Interviewer: The target is the CRISPR-associated protein Csx16 from Piscirickettsiaceae, possibly a single domain of it: MSTLLVTRHVGTIDWLERQGFRVEKVLQHLDIDSVLTGDKVVGNLPIQLAAEVCEKGGRYFHLEVAVPFEYRGKELSAELLDEFNAQISEFKITRVVDGA

The starting binder is a nanobody, numbered sequentially along its chain: QVQLQESGGGLVQPGGSLRLSCAASGSLSSIVLVGWYRQAPGKQREQVATIFRYGRTVYADSVKGRFTISRDNAKNTVYLQMNSLKPEDTAVYYCNALSYGRGGRLAESWGQGTQVTVSS

This is the structural model for those sequences.
């Protein structure tokens, strides 16, 4: 069981450390085949990939933040994430039309 | 960018100890975490230990209680103290750093590796 952060931005790493969210591995891309039951995955995954995490028995945590227009595409430090009231929420995502 | 140089590997008997060093240079203030990884012949590289900017540490289950990661900020060096070494610890050990790159994007740096051999 591992806590995985999927991100391309290191400010998220610093911010999560400040929140006490205990990340164990940092990945730029998630290999879905490597996700094990009980793993925690934190990030901003496409909804289909987040659903696959949940299907494998993993837990998905989404970084929620309302980024002001003038900051879109720019570096978001841990301090800016705090300023923008970032939060982590757990989601359980299920593909409804799965024929299995 | 960040450059990493490992040292301290070698041959040691089971039960022995080694201390690996990872000296960092370059854009040091941008480093968010430093980790040690290892790769044995025919196996995938695995995370051994990580130290985060604010001091929290993470260890692989196979090394907990035997290995300690630590940092000396004055020397810009991260250490891996390896005690009670077993033949299963034989591998090339690599130092890794994640840091702020351009635009806050994650930048990853690896050292060249240092061989640790635990034998008879």
């Amino acid at each position: 069981m591992s806590t995985l952060l999927v991100t391309r931005h290191v400010g998220t790493i610093d911010w999560l450390e400040r929140q006490g969210f205990r990340v164990e591995k940092v990945l730029q891309h998630l290999d879905i085949d490597s996700v094990l039951t009980g793993d925690k995955v934190v990030g901003n995954l496409p909804i289909q990939l987040a659903a696959e995490v949940c299907e494998k028995g993993g837990r998905y945590f989404h970084l929620e933040v309302a980024v002001p227009f003038e900051y879109r595409g720019k570096e978001l430090s841990a301090e800016l994430l705090d300023e923008f009231n970032a939060q982590i929420s757990e989601f359980k995502i299920t593909r409804v039309v799965d024929g299995a | 960018q960040v450059q990493l140089q490992e040292s301290g590997g070698g041959l040691v008997q089971p039960g022995g100890s080694l201390r690996l060093s990872c000296a960092a240079s370059g854009s040091l203030s941008s480093i968010v975490l430093v980790g040690w990884y290892r790769q044995a012949p025919g196996k995938q590289r695995e995370q051994v230990a990580t130290i985060f900017r604010y001091g929290r540490t993470v260890y692989a289950d196979s090394v907990k209680g035997r290995f300690t990661i630590s940092r000396d900020n004055a020397k810009n060096t991260v250490y891996l103290q390896m005690n009670s070494l077993k033949p299963e610890d034989t591998a090339v050990y690599y130092c890794n750093a994640l840091s702020y790159g351009r635009g806050g994007r994650l930048a990853e740096s690896w050292g060249q590796g240092t061989q640790v051999t635990v034998s008879s």

Where do they meet?

Designer: The nanobody covers a target helix bearing Val10, Ile13, Asp14, Glu17 and Arg18, the nearby loop residues Arg8 and His9, and the stretch from Arg22 to Val26. All structures and binding effects here are computed, with no laboratory measurement behind them. Each mutant is compared with the parent sequence, the best design so far.

Interviewer: What happens with L98I, Y100W and G104V in CDR3?

Designer: Computed binding goes down sharply, and no reliable pose emerges. In the parent, Leu98 rests on target Val26, Tyr100 covers target Val10 and Gly11 while hydrogen bonding to Asp14, and Gly104 makes a backbone hydrogen bond with Val10. Any of the three mutations could be responsible.

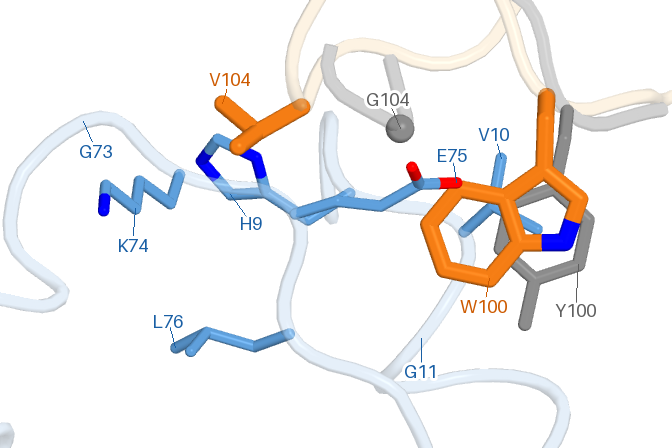
Y100W and G104V near target Val10, Gly11 and Glu75, with old side chains gray, new ones orange and target residues blue. Dashes in these pictures mark polar contacts in a single prediction; the text goes by what most predictions agree on, which may be fewer bonds.

Interviewer: And R105L, in the same loop?

Designer: Predicted binding is essentially unchanged. Arg105 puts a positive charge beside target Arg8, whereas leucine lies against Arg8 and His9 without that repulsion. The apparent relief brings no gain, so the parent stays.

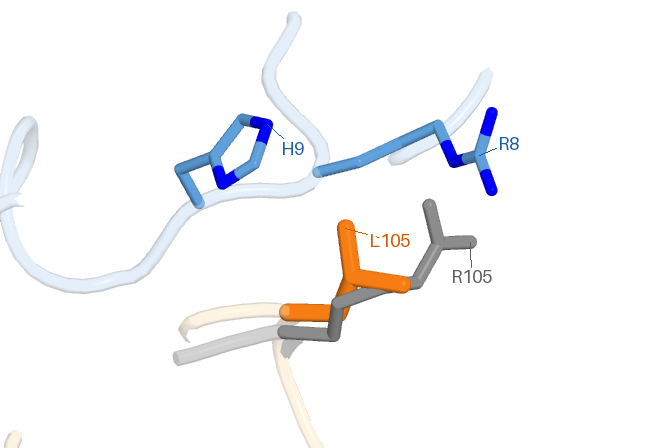
R105L beside target Arg8 and His9.

Interviewer: What about R56D in CDR2?

Designer: It is predicted to destabilize the complex severely, leaving no dependable pose. Arg56 forms a salt bridge with target Glu17, hydrogen bonds to the Val23 backbone and leans on Arg22 despite their shared charge. Aspartate probably lacks the reach for these contacts and would repel Glu17.

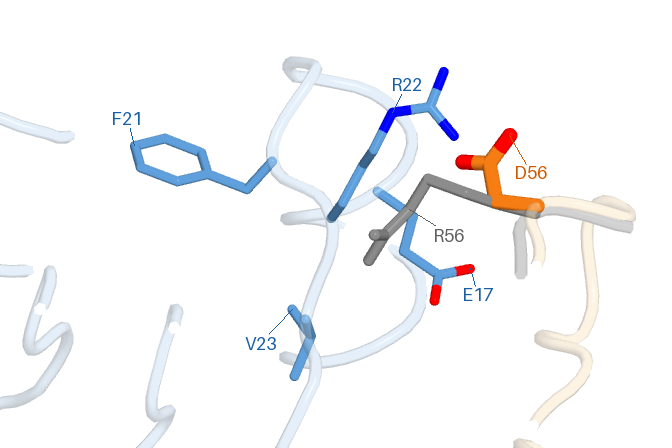
R56D with target Glu17, Arg22 and Val23.

Interviewer: How does S99G in CDR3 fare?

Designer: It is computed to be neutral and is not kept. Serine and glycine both only graze target Val10, so the hydroxyl seems to contribute little.

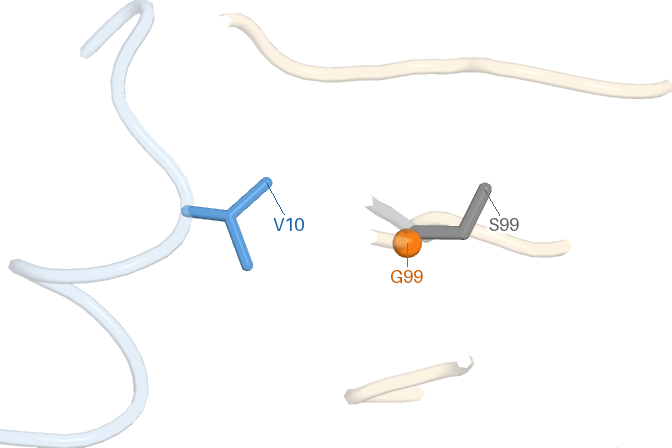
S99G near target Val10.

Interviewer: Suppose Y54A in CDR2 joins Y100F and G104Y.

Designer: That mutant is a much poorer predicted binder, with no trustworthy placement. Tyr54 only brushes target Asp14, Glu17 and Arg18 in the parent. Phenylalanine at 100 lacks the hydroxyl that bonds to Asp14, and tyrosine at 104 adds bulk where the backbone meets Val10. Their effects cannot be separated.

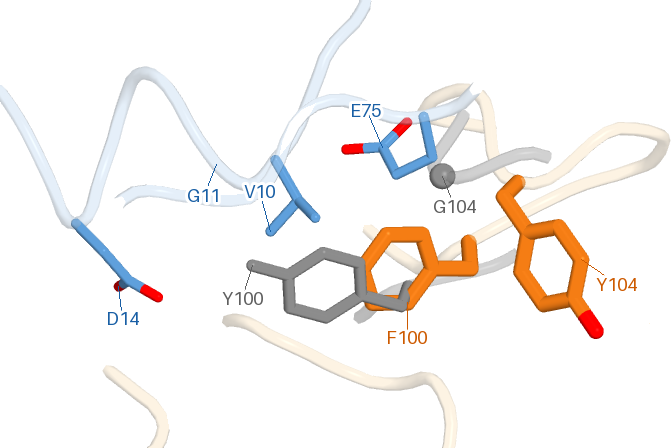
Y100F and G104Y around target Val10, Asp14 and Glu75.

Interviewer: What does R53Y do in CDR2?

Designer: It is computed to be highly unfavorable. Arg53 pairs with target Asp14 in a salt bridge that tyrosine cannot make. The mutant has no convincing pose, which suggests that this charge pair helps position the loop.

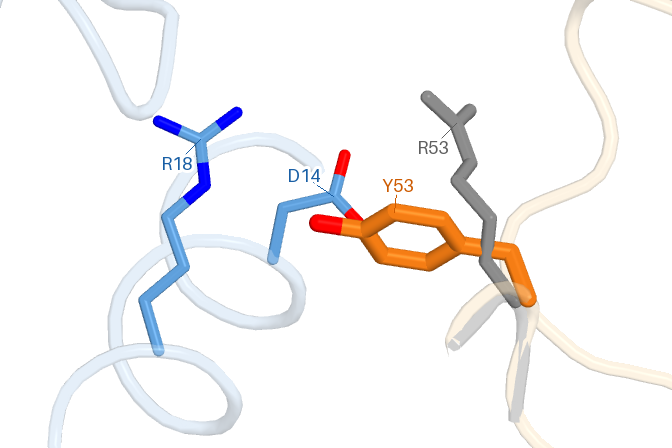
R53Y, overlaid on the parent's pose, near target Asp14 and Arg18.

Interviewer: Take L33D in CDR1 with R56L and V58K.

Designer: Computed binding falls steeply, and the pose becomes uncertain. Leu33 lightly contacts target Val26 and Val58 rests against Glu24, and both become charged. Leucine at 56 also gives up arginine's polar contacts with target Glu17 and Val23. No single cause stands out.

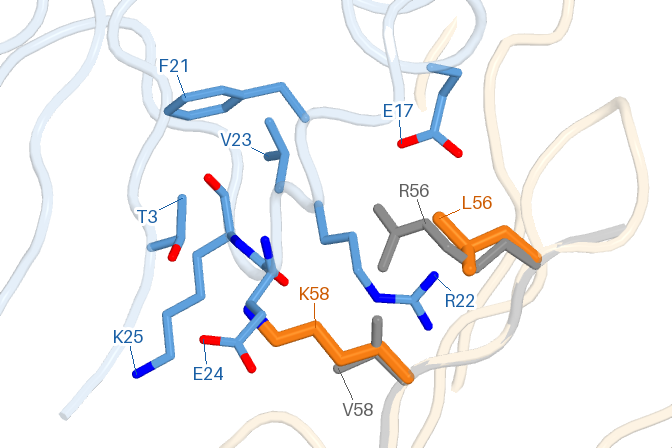
R56L and V58K, overlaid on the parent's pose, with target Glu17, Arg22, Val23 and Glu24.

Interviewer: And S99I?

Designer: This is a far poorer predicted binder, without a reliable pose. Ser99's faint contact with target Val10 does not explain that. Since glycine is tolerated, a bulky, branched side chain may disturb the shape of CDR3 itself.

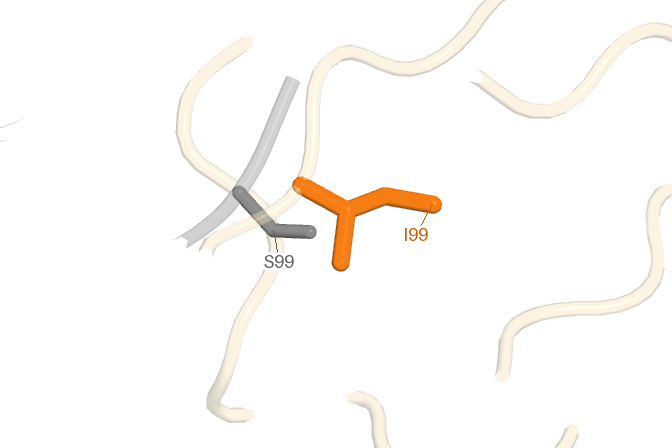
S99I, with no target residue close enough to be drawn.

Interviewer: What comes of V32L in CDR1?

Designer: It is predicted to destabilize the complex greatly, and no clear pose remains. Val32 nestles against target Val10, Ile13 and Asp14. Leucine is also hydrophobic but longer, so I infer that this spot demands a particular shape.

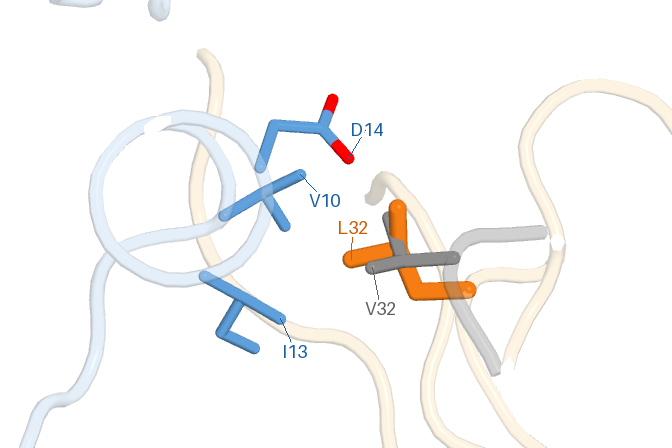
V32L against target Val10, Ile13 and Asp14.

Interviewer: How about R53Q?

Designer: Computed binding drops a long way, with no credible pose. Glutamine can hydrogen bond but cannot replace the salt bridge to target Asp14. Together with the tyrosine result, this points to a need for arginine's charge or reach.

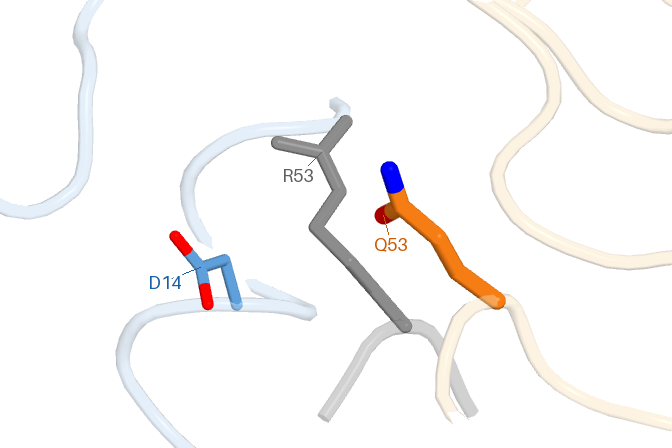
R53Q near target Asp14.

Interviewer: What if V32D, G104P and R105Y come together?

Designer: The combination is computed to be very unfavorable and yields no dependable pose. Aspartate brings negative charge to Val32's place beside target Ile13 and Asp14. Proline constrains the backbone that bonds to target Val10, and tyrosine replaces the arginine near Arg8. The first two are plausible causes, but neither is isolated.

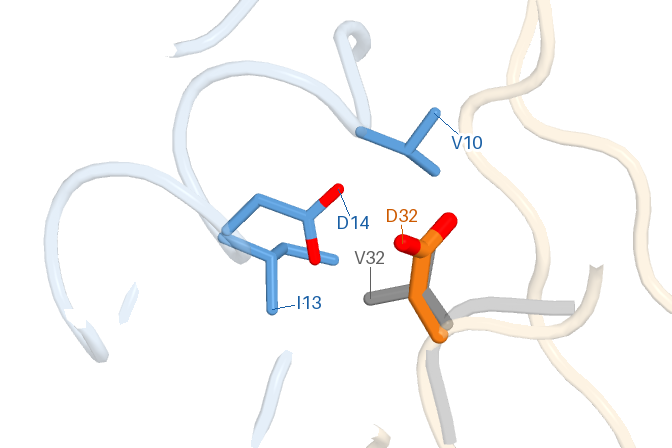
V32D, overlaid on the parent's pose, with target Val10, Ile13 and Asp14.

Interviewer: What about L106I in CDR3?

Designer: It is predicted to stabilize the complex and becomes the parent sequence. Leu106 touches target Arg8 and Val10 and makes a backbone hydrogen bond with Arg8. Isoleucine keeps all that and also reaches Thr7, His9, Ile13 and Gln28. Branching closer to the backbone appears to fit this surface better at the same size.

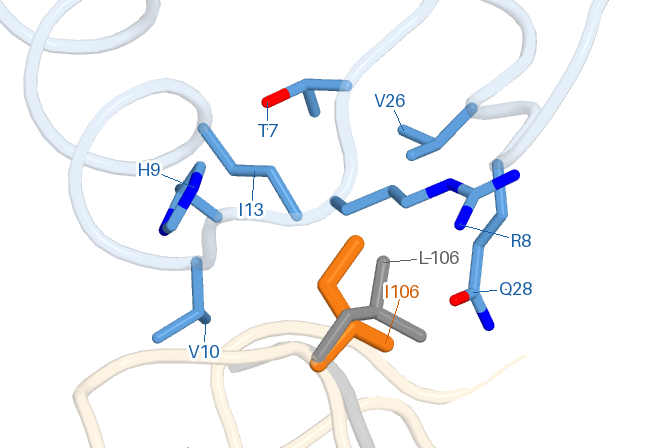
L106I among target Thr7, Arg8, His9, Val10, Ile13 and Gln28.

Interviewer: And G103Q, nearby?

Designer: Computed binding holds about level, and the mutation is not retained. Either residue only skims target His9 and Glu75, so the added side chain seems to find no useful partner.

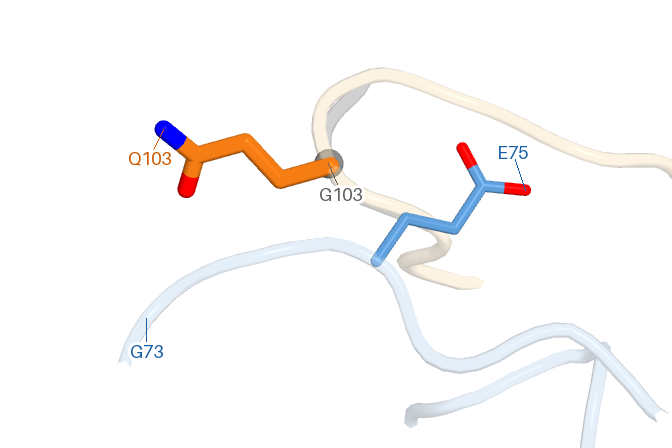
G103Q near target Gly73 and Glu75.

Interviewer: How does F52W in CDR2 turn out?

Designer: The mutant is a better predicted binder and takes over as the parent sequence. Phe52 lies against target Ile13 and Glu17. Tryptophan holds those contacts and extends to Val23 and Val26, so its larger ring probably buries more hydrophobic surface between helix and strand.

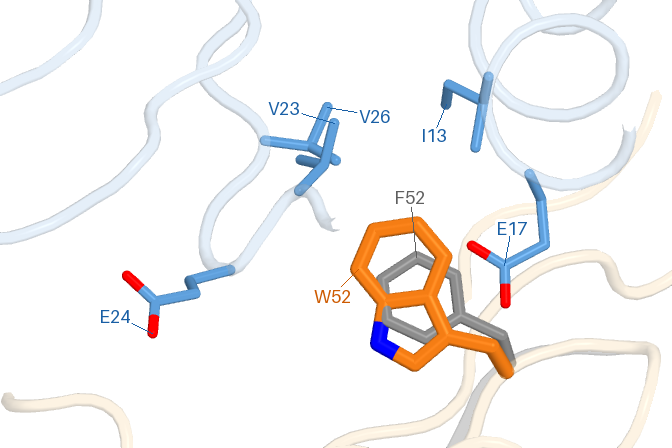
F52W with target Ile13, Glu17, Val23 and Val26.

Interviewer: What follows from L33F, R53E and R56T?

Designer: They are predicted to destabilize the complex heavily, with no reliable pose. Phenylalanine enlarges a residue that just reaches target Val26, and both arginines lose their salt bridges, to Asp14 and Glu17. Glutamate at 53 would remove a like-charge encounter with target Arg18 but create one with Asp14. The result fits the single arginine mutants, though it cannot apportion blame.

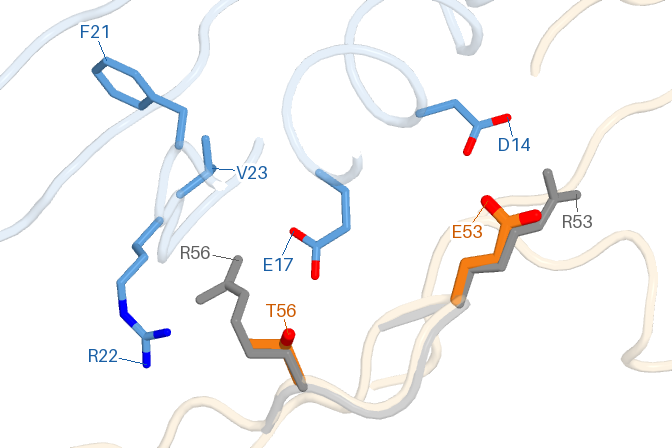
R53E and R56T, overlaid on the parent's pose, near target Asp14, Glu17 and Arg22.

Interviewer: And V32P, L33F and G104A?

Designer: Computed binding goes down substantially, although a pose survives. Pro32 keeps target Val10 and Ile13 but loses Asp14, while Phe33 rests more fully on Val26. Ala104 touches target Glu75, but glycine's backbone bond to Val10 is gone, as is Tyr100's bond to Asp14. The losses apparently outweigh the new packing.

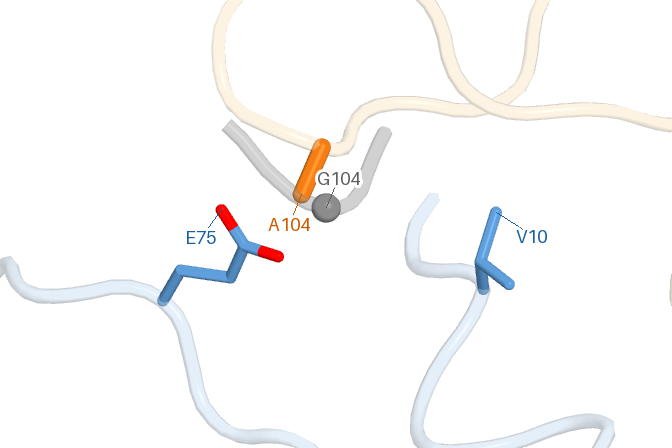
G104A with target Val10 and Glu75.

Interviewer: What about T57I in CDR2 with Y100A and R105W?

Designer: The set is computed to be favorable, and all three enter the parent sequence. Neither residue at 57 makes lasting target contact. Ala100 still touches target Val10 but gives up the Asp14 hydrogen bond. Trp105 lies on target Arg8 and His9, as arginine does in this parent, without the charge repulsion.

CDR2's contacts also shift. Arg53 and Tyr54 gain backbone hydrogen bonds to target Glu17, and Tyr54 settles on Asp14, while Arg56 loses its Glu17 salt bridge. Trimming Tyr100 may allow this rearrangement, but no mutation can be credited alone.

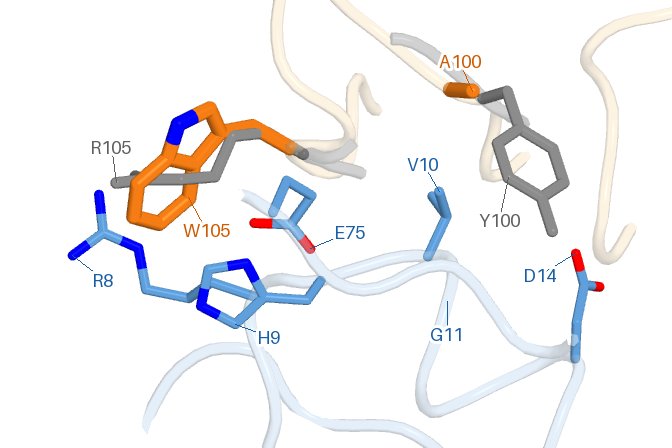
Y100A and R105W with target Arg8, His9, Val10 and Asp14.

Interviewer: Which design is best overall?

Designer: The one carrying F52W, T57I, Y100A, R105W and L106I, a far better predicted binder than the start, with a confidently modelled interface: QVQLQESGGGLVQPGGSLRLSCAASGSLSSIVLVGWYRQAPGKQREQVATIWRYGRIVYADSVKGRFTISRDNAKNTVYLQMNSLKPEDTAVYYCNALSAGRGGWIAESWGQGTQVTVSS

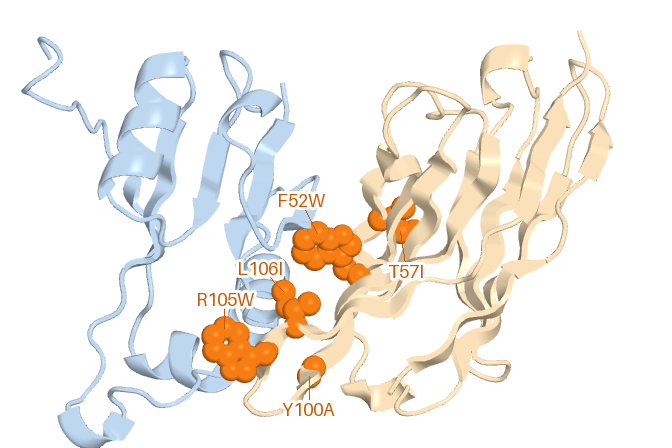
The whole final complex, with the target pale blue, the binder pale orange and side chains that differ from the start as orange spheres.

Interviewer: What does this target want from a binder?

Designer: The predictions favor well-fitted hydrophobic side chains: tryptophan at binder position 52 spanning target Ile13, Val23 and Val26, isoleucine at 106 against the Thr7 to Val10 segment, and compact valine at 32 on Val10 and Ile13.

They also favor Arg53 paired with target Asp14, and CDR2 backbone hydrogen bonds to Glu17. Arg56 is worth keeping, perhaps for its reach to target Arg22 and Val23, since its salt bridge proves dispensable. Binder residues 104 and 106 make backbone bonds to target Val10 and Arg8, and glycine looks safest at 104, though it is never changed alone. Ala100 and Trp105 are supported only in combination with Ile57.

The predictions argue against a longer side chain at 32, bulk at 99, a neutral replacement for Arg53, and negative charge facing the target's Asp14 and Glu17.